# Fitting a helical minibinder to 6-carboxy-5,6,7,8-tetrahydropterin synthase

A surface that mixes exposed hydrocarbon with charged side chains poses an awkward problem: a binder must cover the nonpolar parts without stranding any charge away from water or a partner. This site on bacterial 6-carboxy-5,6,7,8-tetrahydropterin synthase offered such a mixture, spread over helices, loops and a short stretch of strand. Nothing was tested at the bench, so all the structures and binding effects here are a model's predictions.

Target sequence: MFTCQKTYTDVPFAHRQHRHDGHCALIHGHNWSLTFEFGCEQLDDCGFVVDFGKLGQIKRWIGDNLDHACVFNEDDPMLPHFRELKDPSGEPVLKCHVMESCSSEGVAQHLFEVVTPIIAELTGGRAHLLSVKVDEDARNSASYRATSNELR

Starting binder, 94 residues: GDDDEASEKRKEMGKELLERAFEEVKKFAKPAAKVRKKRRSGESEPSEDEAAEAVKFLIGAVLIERALRRRRDALGKDAEKYEERLREYEEAAR

Structure prediction before any mutation:
Amino acid sequence: MFTCQKTYTDVPFAHRQHRHDGHCALIHGHNWSLTFEFGCEQLDDCGFVVDFGKLGQIKRWIGDNLDHACVFNEDDPMLPHFRELKDPSGEPVLKCHVMESCSSEGVAQHLFEVVTPIIAELTGGRAHLLSVKVDEDARNSASYRATSNELR
Amino acid sequence: GDDDEASEKRKEMGKELLERAFEEVKKFAKPAAKVRKKRRSGESEPSEDEAAEAVKFLIGAVLIERALRRRRDALGKDAEKYEERLREYEEAAR
């Protein structure tokens, strides 16, 4: 199997764990780095796993959904209130994005679910996403790796 | 019982979440079909904006499928209804 990686640095977004009994229950943010590992059994005609110049839909999705966002658990009881926060001009104050779990581990899994179809469509199924690593900062990270069922 | 009440609440939450996600894939099923038709014919290339709409459909469909898998027990027999609805949008997007 051949592999390659793409890292997107400096992606600011906030999150919170509403079930936490400490400071993680407050909305707080990081300057995240997101690393995607791709794999294939057969290289393309240029000898690539994926062409890094053709990953634009990943970058676009990150910009549209995570950049400057507030990410919440889908069962966060405050979510209806967050969606309705407006500034005096009537504009939303929060760019809300929702996922099953917004811990660093949950973000990694969500990104795995999002990027997998992008790669399958881009490569006609020749290449696939192997893993996602998210870095909150230089010291703390979490990963989600494809299971055997997800690679079939 | 208490277990029955908790199960019914999870079922109701799952239905609300799925309805919101289905509104997204509904918007993009026909745009995705258009992109796929262009690619099959080779007559023209989809624009970057057209490709992004097709990607929104693909992402939405995967997210719904995974949500259904995770919530199948809580949804009970309504899970088949949602699975059939997803298949209908996937067919419309071909």

The binder initially met the target mainly through its second helix, where Val55, Ile59 and Val62 lay against the target's helices and Arg66, Arg70 and Arg71 reached acidic side chains. Its first helix added contacts through Met13, Leu17, Arg36 and Arg39. At each step, a script made substitutions in the baseline, meaning the best design so far.

## Step 1: E48G and R70A

Together, E48G and R70A were predicted to weaken binding severely, and the variant could not be placed reliably on the target. Both sat in the binder's second helix, where Glu48 had grazed the target's Gln57 and Arg60, and Arg70 had formed a salt bridge with the target's Glu100. Alanine cannot make that bridge and glycine tends to loosen helices, so either could have been responsible.

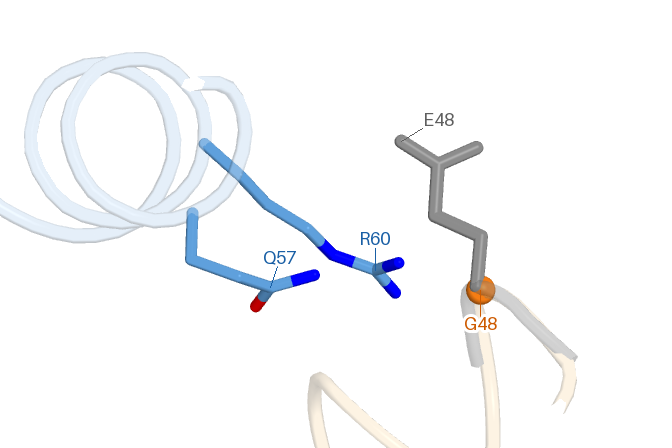
E48G near the target's Gln57 and Arg60, with the variant laid onto the earlier pose, the old side chain gray, the new one orange and target residues blue. In every panel, a dashed line is a polar contact in that particular model; the text goes by what most predictions agree on, which may be fewer bonds.

## Step 2: A67L

With A67L, predicted binding was improved. Ala67, in the second helix, had no consistent partner, whereas leucine just reached the target's Glu74. The binder's Arg20 also came to rest against the target's Arg83. Such modest changes did not fully explain the gain, though the larger side chain may have filled out the edge of the interface. Leu67 was carried forward.

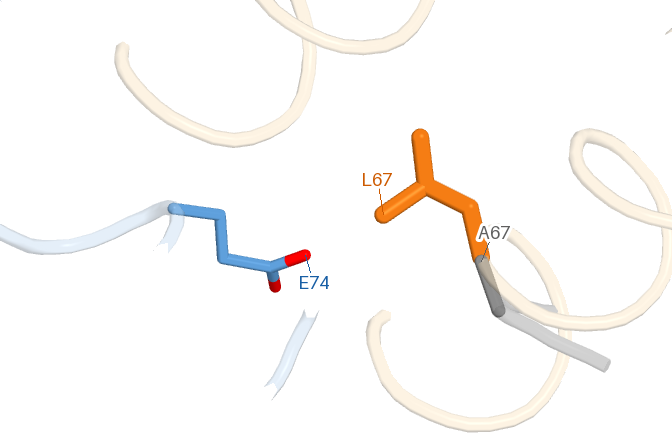
A67L beside the target's Glu74.

## Step 3: M13Q and R71Y

Computed binding went up with M13Q and R71Y. In the first helix, Gln13 lay against the target's Asp75 much as methionine had. In the second, Tyr71 only brushed the target's Glu74, giving up arginine's salt bridge, but the binder's Arg66 now paired with that carboxylate. The backbone of the binder's Glu48 also gained a hydrogen bond to the target's Gln57. Neither substitution could be credited alone, and both entered the baseline.

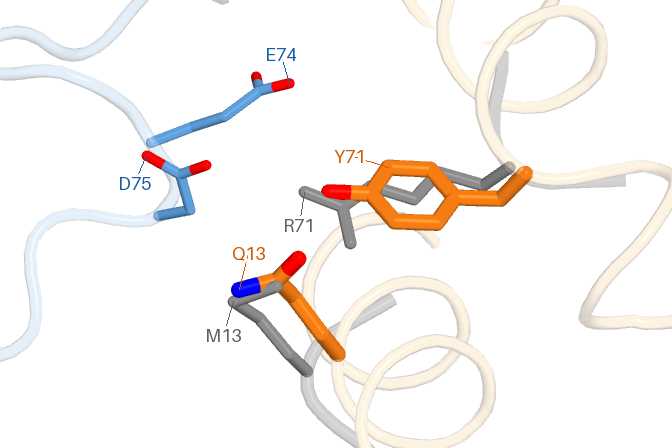
M13Q and R71Y with the target's Glu74 and Asp75.

## Step 4: A21Y

A21Y was expected to reduce affinity. Ala21, in the first helix, had made no lasting contact, and tyrosine achieved only a glancing one with the target's Val98. Meanwhile the binder's Gln13 left the target's Asp75, and its Arg66 lost the bridge to Glu74. The ring may have nudged the binder away from the acidic loop.

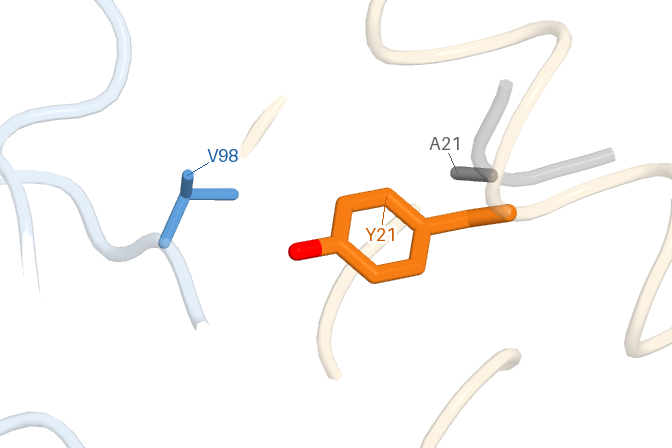
A21Y near the target's Val98.

## Step 5: R20E

The R20E variant was predicted to bind more weakly. Arg20, in the first helix, had lain against the target's Arg83 despite their like charges, so a carboxylate looked a natural fit. Yet Glu20 found no stable partner in this model, and the binder's Gln13 and Leu63 lost touch with the target's Asp75 and His110, respectively. Removing a repulsion was apparently not enough.

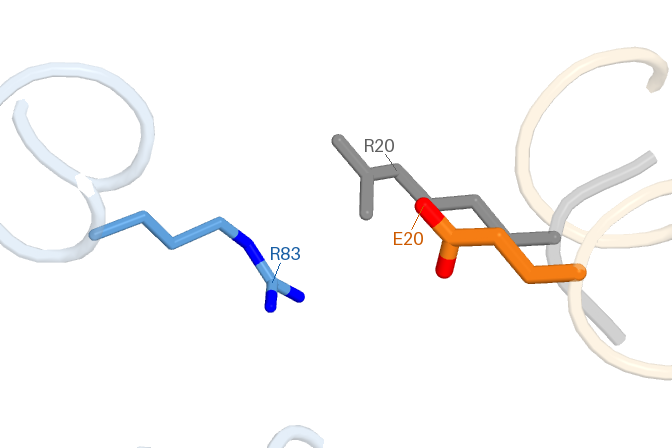
R20E and the target's Arg83.

## Step 6: A52M

Predicted binding was sharply reduced by A52M, leaving no dependable model of the complex. Ala52, in the second helix, had sat against the target's Arg60 while its backbone hydrogen-bonded to the target's Gln57. So close an approach probably left little room for a long side chain.

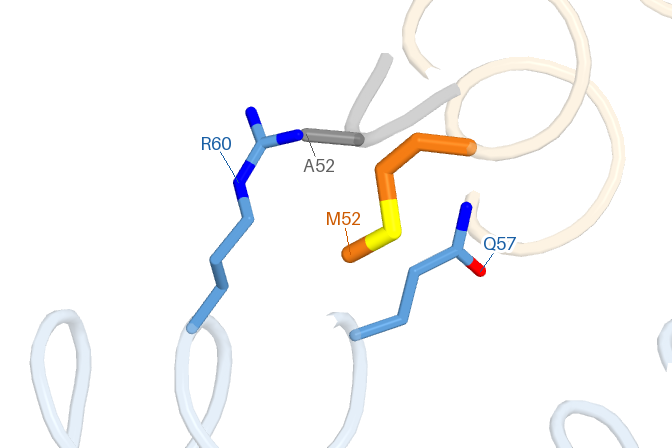
A52M beside the target's Gln57 and Arg60.

## Step 7: R20Q, E48Q and R66E

Combining R20Q, E48Q and R66E sent computed binding steeply down, and the binder's position became uncertain. The glutamines removed charges near the target's Arg83 and Arg60. R66E reversed a charge in the second helix that had bridged the target's Glu74, Glu100 and Glu113. Putting an acid among acids was the obvious suspect, although this step could not isolate it.

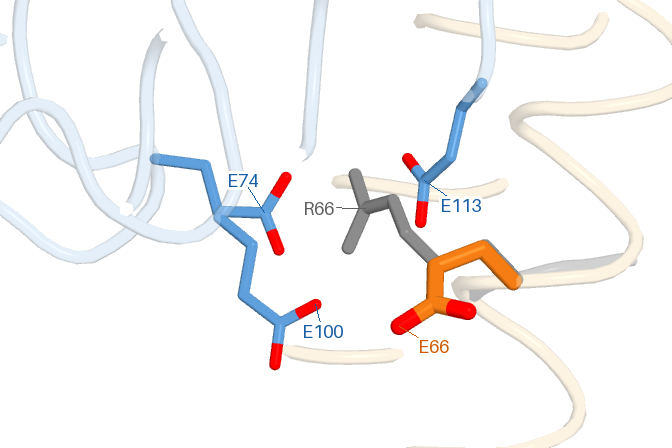
R66E among the target's Glu74, Glu100 and Glu113, with the variant laid onto the earlier pose.

## Step 8: I59L

I59L was predicted to weaken binding greatly. Ile59, midway along the second helix, had nestled against the target's Trp61 and Val114, and leucine kept only Val114. Farther along, the binder's Val62 and Leu63 came away from the target's Glu113 and His110. Since leucine and isoleucine are isomers, shape was the likely cause: moving the branch outward may have disturbed how the helix seated.

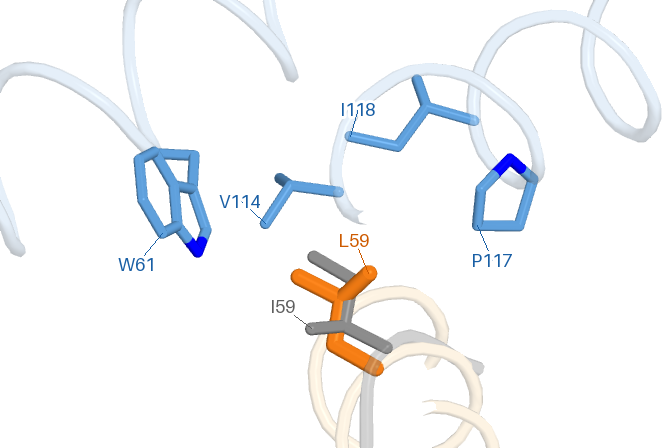
I59L facing the target's Trp61, Val114, Pro117 and Ile118.

## Step 9: A51L

Computed binding went down with A51L. In the second helix, leucine turned alanine's marginal contact with the target's Gln57 into a fuller one. However, the binder's Val62 lost the target's Glu113, and its Arg66 lost the bridge to Glu74. Extra bulk near one end of the helix seemed to cost contacts toward the other.

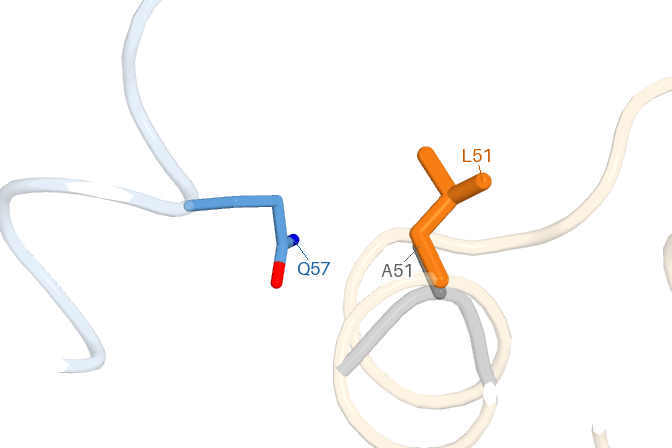
A51L against the target's Gln57.

## Step 10: R66K

Although it conserved the charge, R66K was expected to reduce affinity. Lysine retained salt bridges to the target's Glu100 and Glu113 but not to Glu74, and the binder's Arg39 lost its bridge to the target's Glu121. Arginine's broad guanidinium group can probably span these carboxylates better than lysine's compact ammonium group.

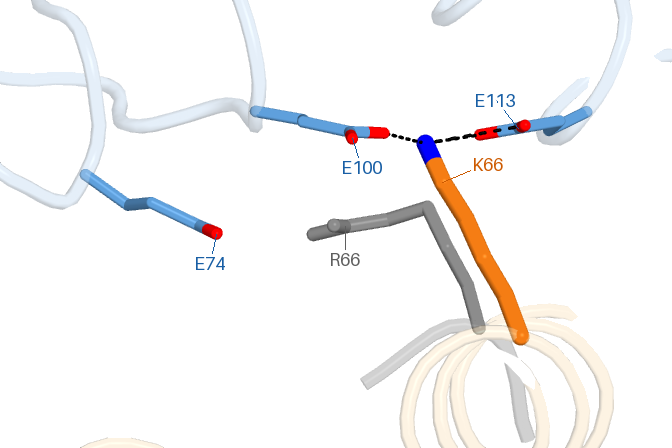
R66K with the target's Glu74, Glu100 and Glu113.

## Step 11: L17M, A51L and R66Y

The variant carrying L17M, A51L and R66Y was predicted to bind far more weakly, with no trustworthy arrangement on the target. The binder's Leu17 had rested on the target's Glu74, and A51L had already been unfavorable alone. Tyr66 also left the glutamate cluster without arginine's positive charge, plausibly a major cost, but the effects could not be separated.

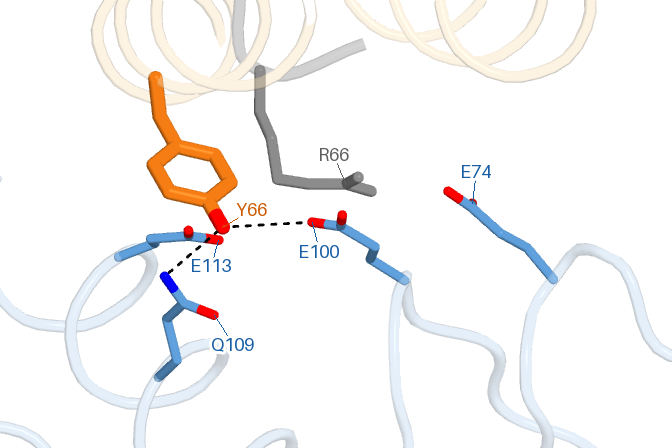
R66Y near the target's Glu74, Glu100, Gln109 and Glu113.

## Step 12: R66E

On its own, R66E greatly reduced predicted binding, and no convincing complex emerged. A carboxylate in place of Arg66 could not bridge the target's Glu74, Glu100 and Glu113, and would presumably repel them. This substitution was therefore sufficient to account for the loss in step 7, though that did not clear its companions.

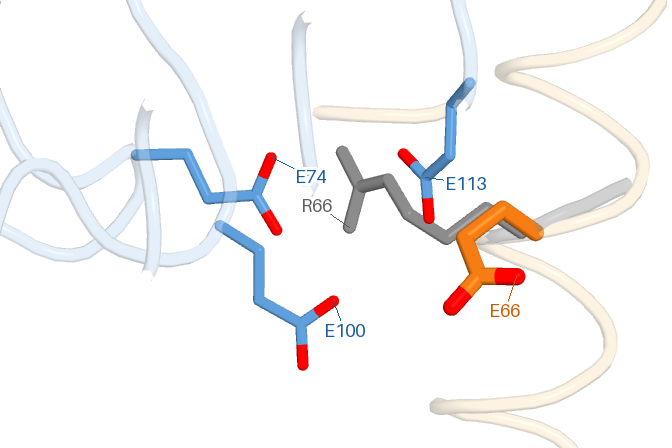
R66E facing the target's Glu74, Glu100 and Glu113, with the variant laid onto the earlier pose.

## Step 13: E48L

E48L was expected to reduce affinity drastically, and the binding geometry could no longer be established. The binder's Glu48 had hydrogen-bonded to the target's Gln57 and Arg60 through its backbone, which leucine also has, so those contacts did not explain the result. A negative charge near Arg60, or a polar side chain at this edge, may have mattered.

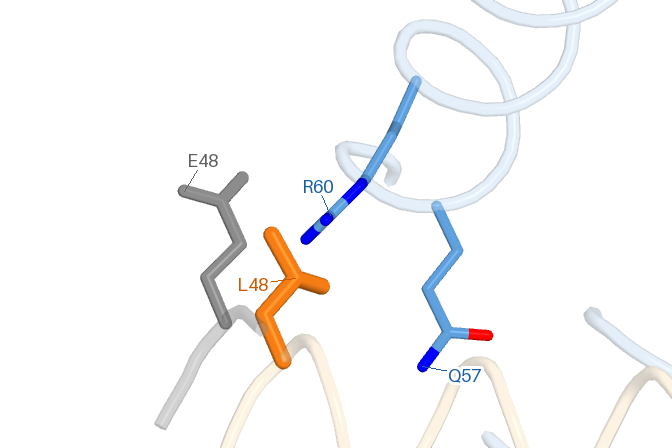
E48L beside the target's Gln57 and Arg60.

## Step 14: R20E, D49I and R70K

With R20E, D49I and R70K together, computed binding fell a long way. This time the binder's Glu20 did pair with the target's Arg83. But Ile49, in the second helix, gave up aspartate's salt bridge to the target's Arg60 and found nothing in return. Lys70 kept arginine's contacts with the target's Glu74 and Glu100 while losing the bridge to Asp75. Those losses may have outweighed the new pairing.

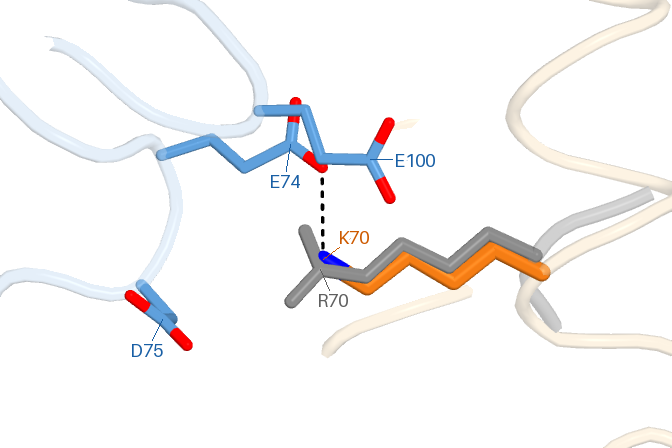
R70K with the target's Glu74, Asp75 and Glu100.

## Step 15: G14I, R20E and I59V

G14I, R20E and I59V were jointly predicted to strengthen binding. In the first helix, Ile14 lightly touched the target's Glu74 where glycine had no partner, and Glu20 bridged to the target's Arg83. The binder's Gln13 now hydrogen-bonded to the backbone of the target's Glu74 and Asp76. Replacing glycine may have steadied this helix.

In the second helix, Val59 kept the target's Val114 but lost Trp61, just as leucine had, so that loss alone was unlikely to explain step 8. Valine shares isoleucine's branching at the beta carbon, which may have been the important feature. All three substitutions were carried forward, their individual contributions unresolved.

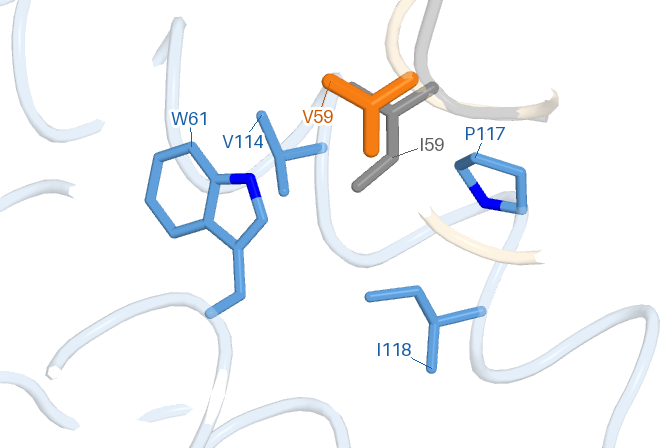
I59V facing the target's Trp61, Val114, Pro117 and Ile118.

## Step 16: F28N and L58A

Predicted binding was essentially unchanged by F28N and L58A. Position 28, in the first helix, had no regular target contact with either side chain. In the second helix, Ala58 still met the target's Glu121 but lost Pro117, which the binder's Val62 picked up, perhaps in compensation. The baseline kept Phe28 and Leu58.

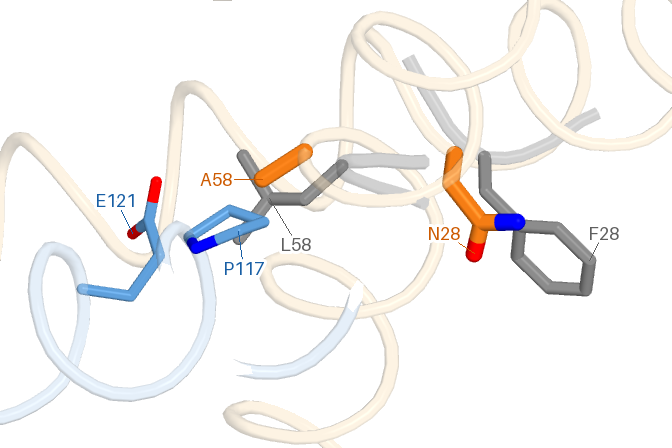
L58A and F28N, with the target's Pro117 and Glu121.

## Step 17: A51I, A52E and Y71F

A51I, A52E and Y71F, all in the second helix, were predicted to weaken binding markedly. Ile51 lost alanine's contact with the target's Gln57. Glu52 gained a salt bridge to the target's Arg60 but sat near its like-charged Asp64, and the binder's Asp49 lost its own bridge to Arg60. Phe71 still lay against the target's Glu74, without the hydrogen bond that tyrosine made in the baseline. Crowding at positions 51 and 52 would fit the earlier steps, but the missing hydroxyl could also have contributed.

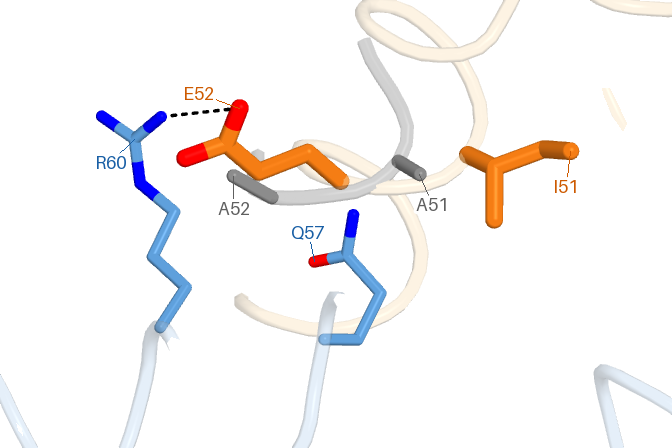
A52E and A51I near the target's Gln57 and Arg60.

## The best design

The best design came from step 15 and carried M13Q, G14I, R20E, I59V, A67L and R71Y. It was predicted to bind far more tightly than the starting binder, and its interface was modelled with confidence.

Final sequence: GDDDEASEKRKEQIKELLEEAFEEVKKFAKPAAKVRKKRRSGESEPSEDEAAEAVKFLVGAVLIERLLRRYRDALGKDAEKYEERLREYEEAAR

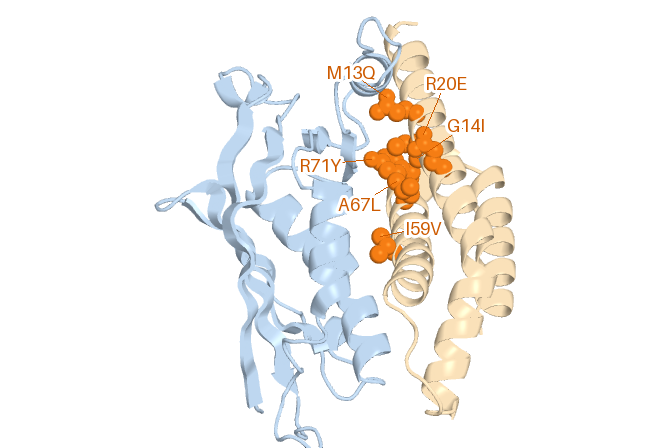
The whole final complex, with the target pale blue, the binder pale orange and the side chains that differ from the start shown as orange spheres.

## What this target wants from a binder

The predictions favored a second helix with distinct chemistry along its length. Toward its far end, the binder's Arg66 spanned the target's Glu74, Glu100 and Glu113, with lysine a poorer substitute and glutamate strongly disfavored. Arg70 and Tyr71 added polar contacts to the same acidic region, although neither was varied alone.

In the middle, the binder's Val55, Leu58, Val59 and Val62 supplied a nonpolar face for the target's helices. Position 59 appeared to need a beta-branched side chain, while position 58 tolerated alanine. Near the target's Gln57 and Arg60, the models favored alanine at binder positions 51 and 52, flanked by the acidic Glu48 and Asp49.

Around the edges, Leu67 improved predicted binding on its own. The binder's Gln13 and Leu17 met the target's loop around Glu74, and its Arg36 paired with Glu121. Glu20 complemented the target's Arg83, but was favored only in company with Ile14 and Val59.

The predictions argued against bulk at binder positions 21, 51 and 52, leucine at 48 or 59, and giving up arginine at 66. A new local contact was a poor bargain when it unsettled the fit elsewhere.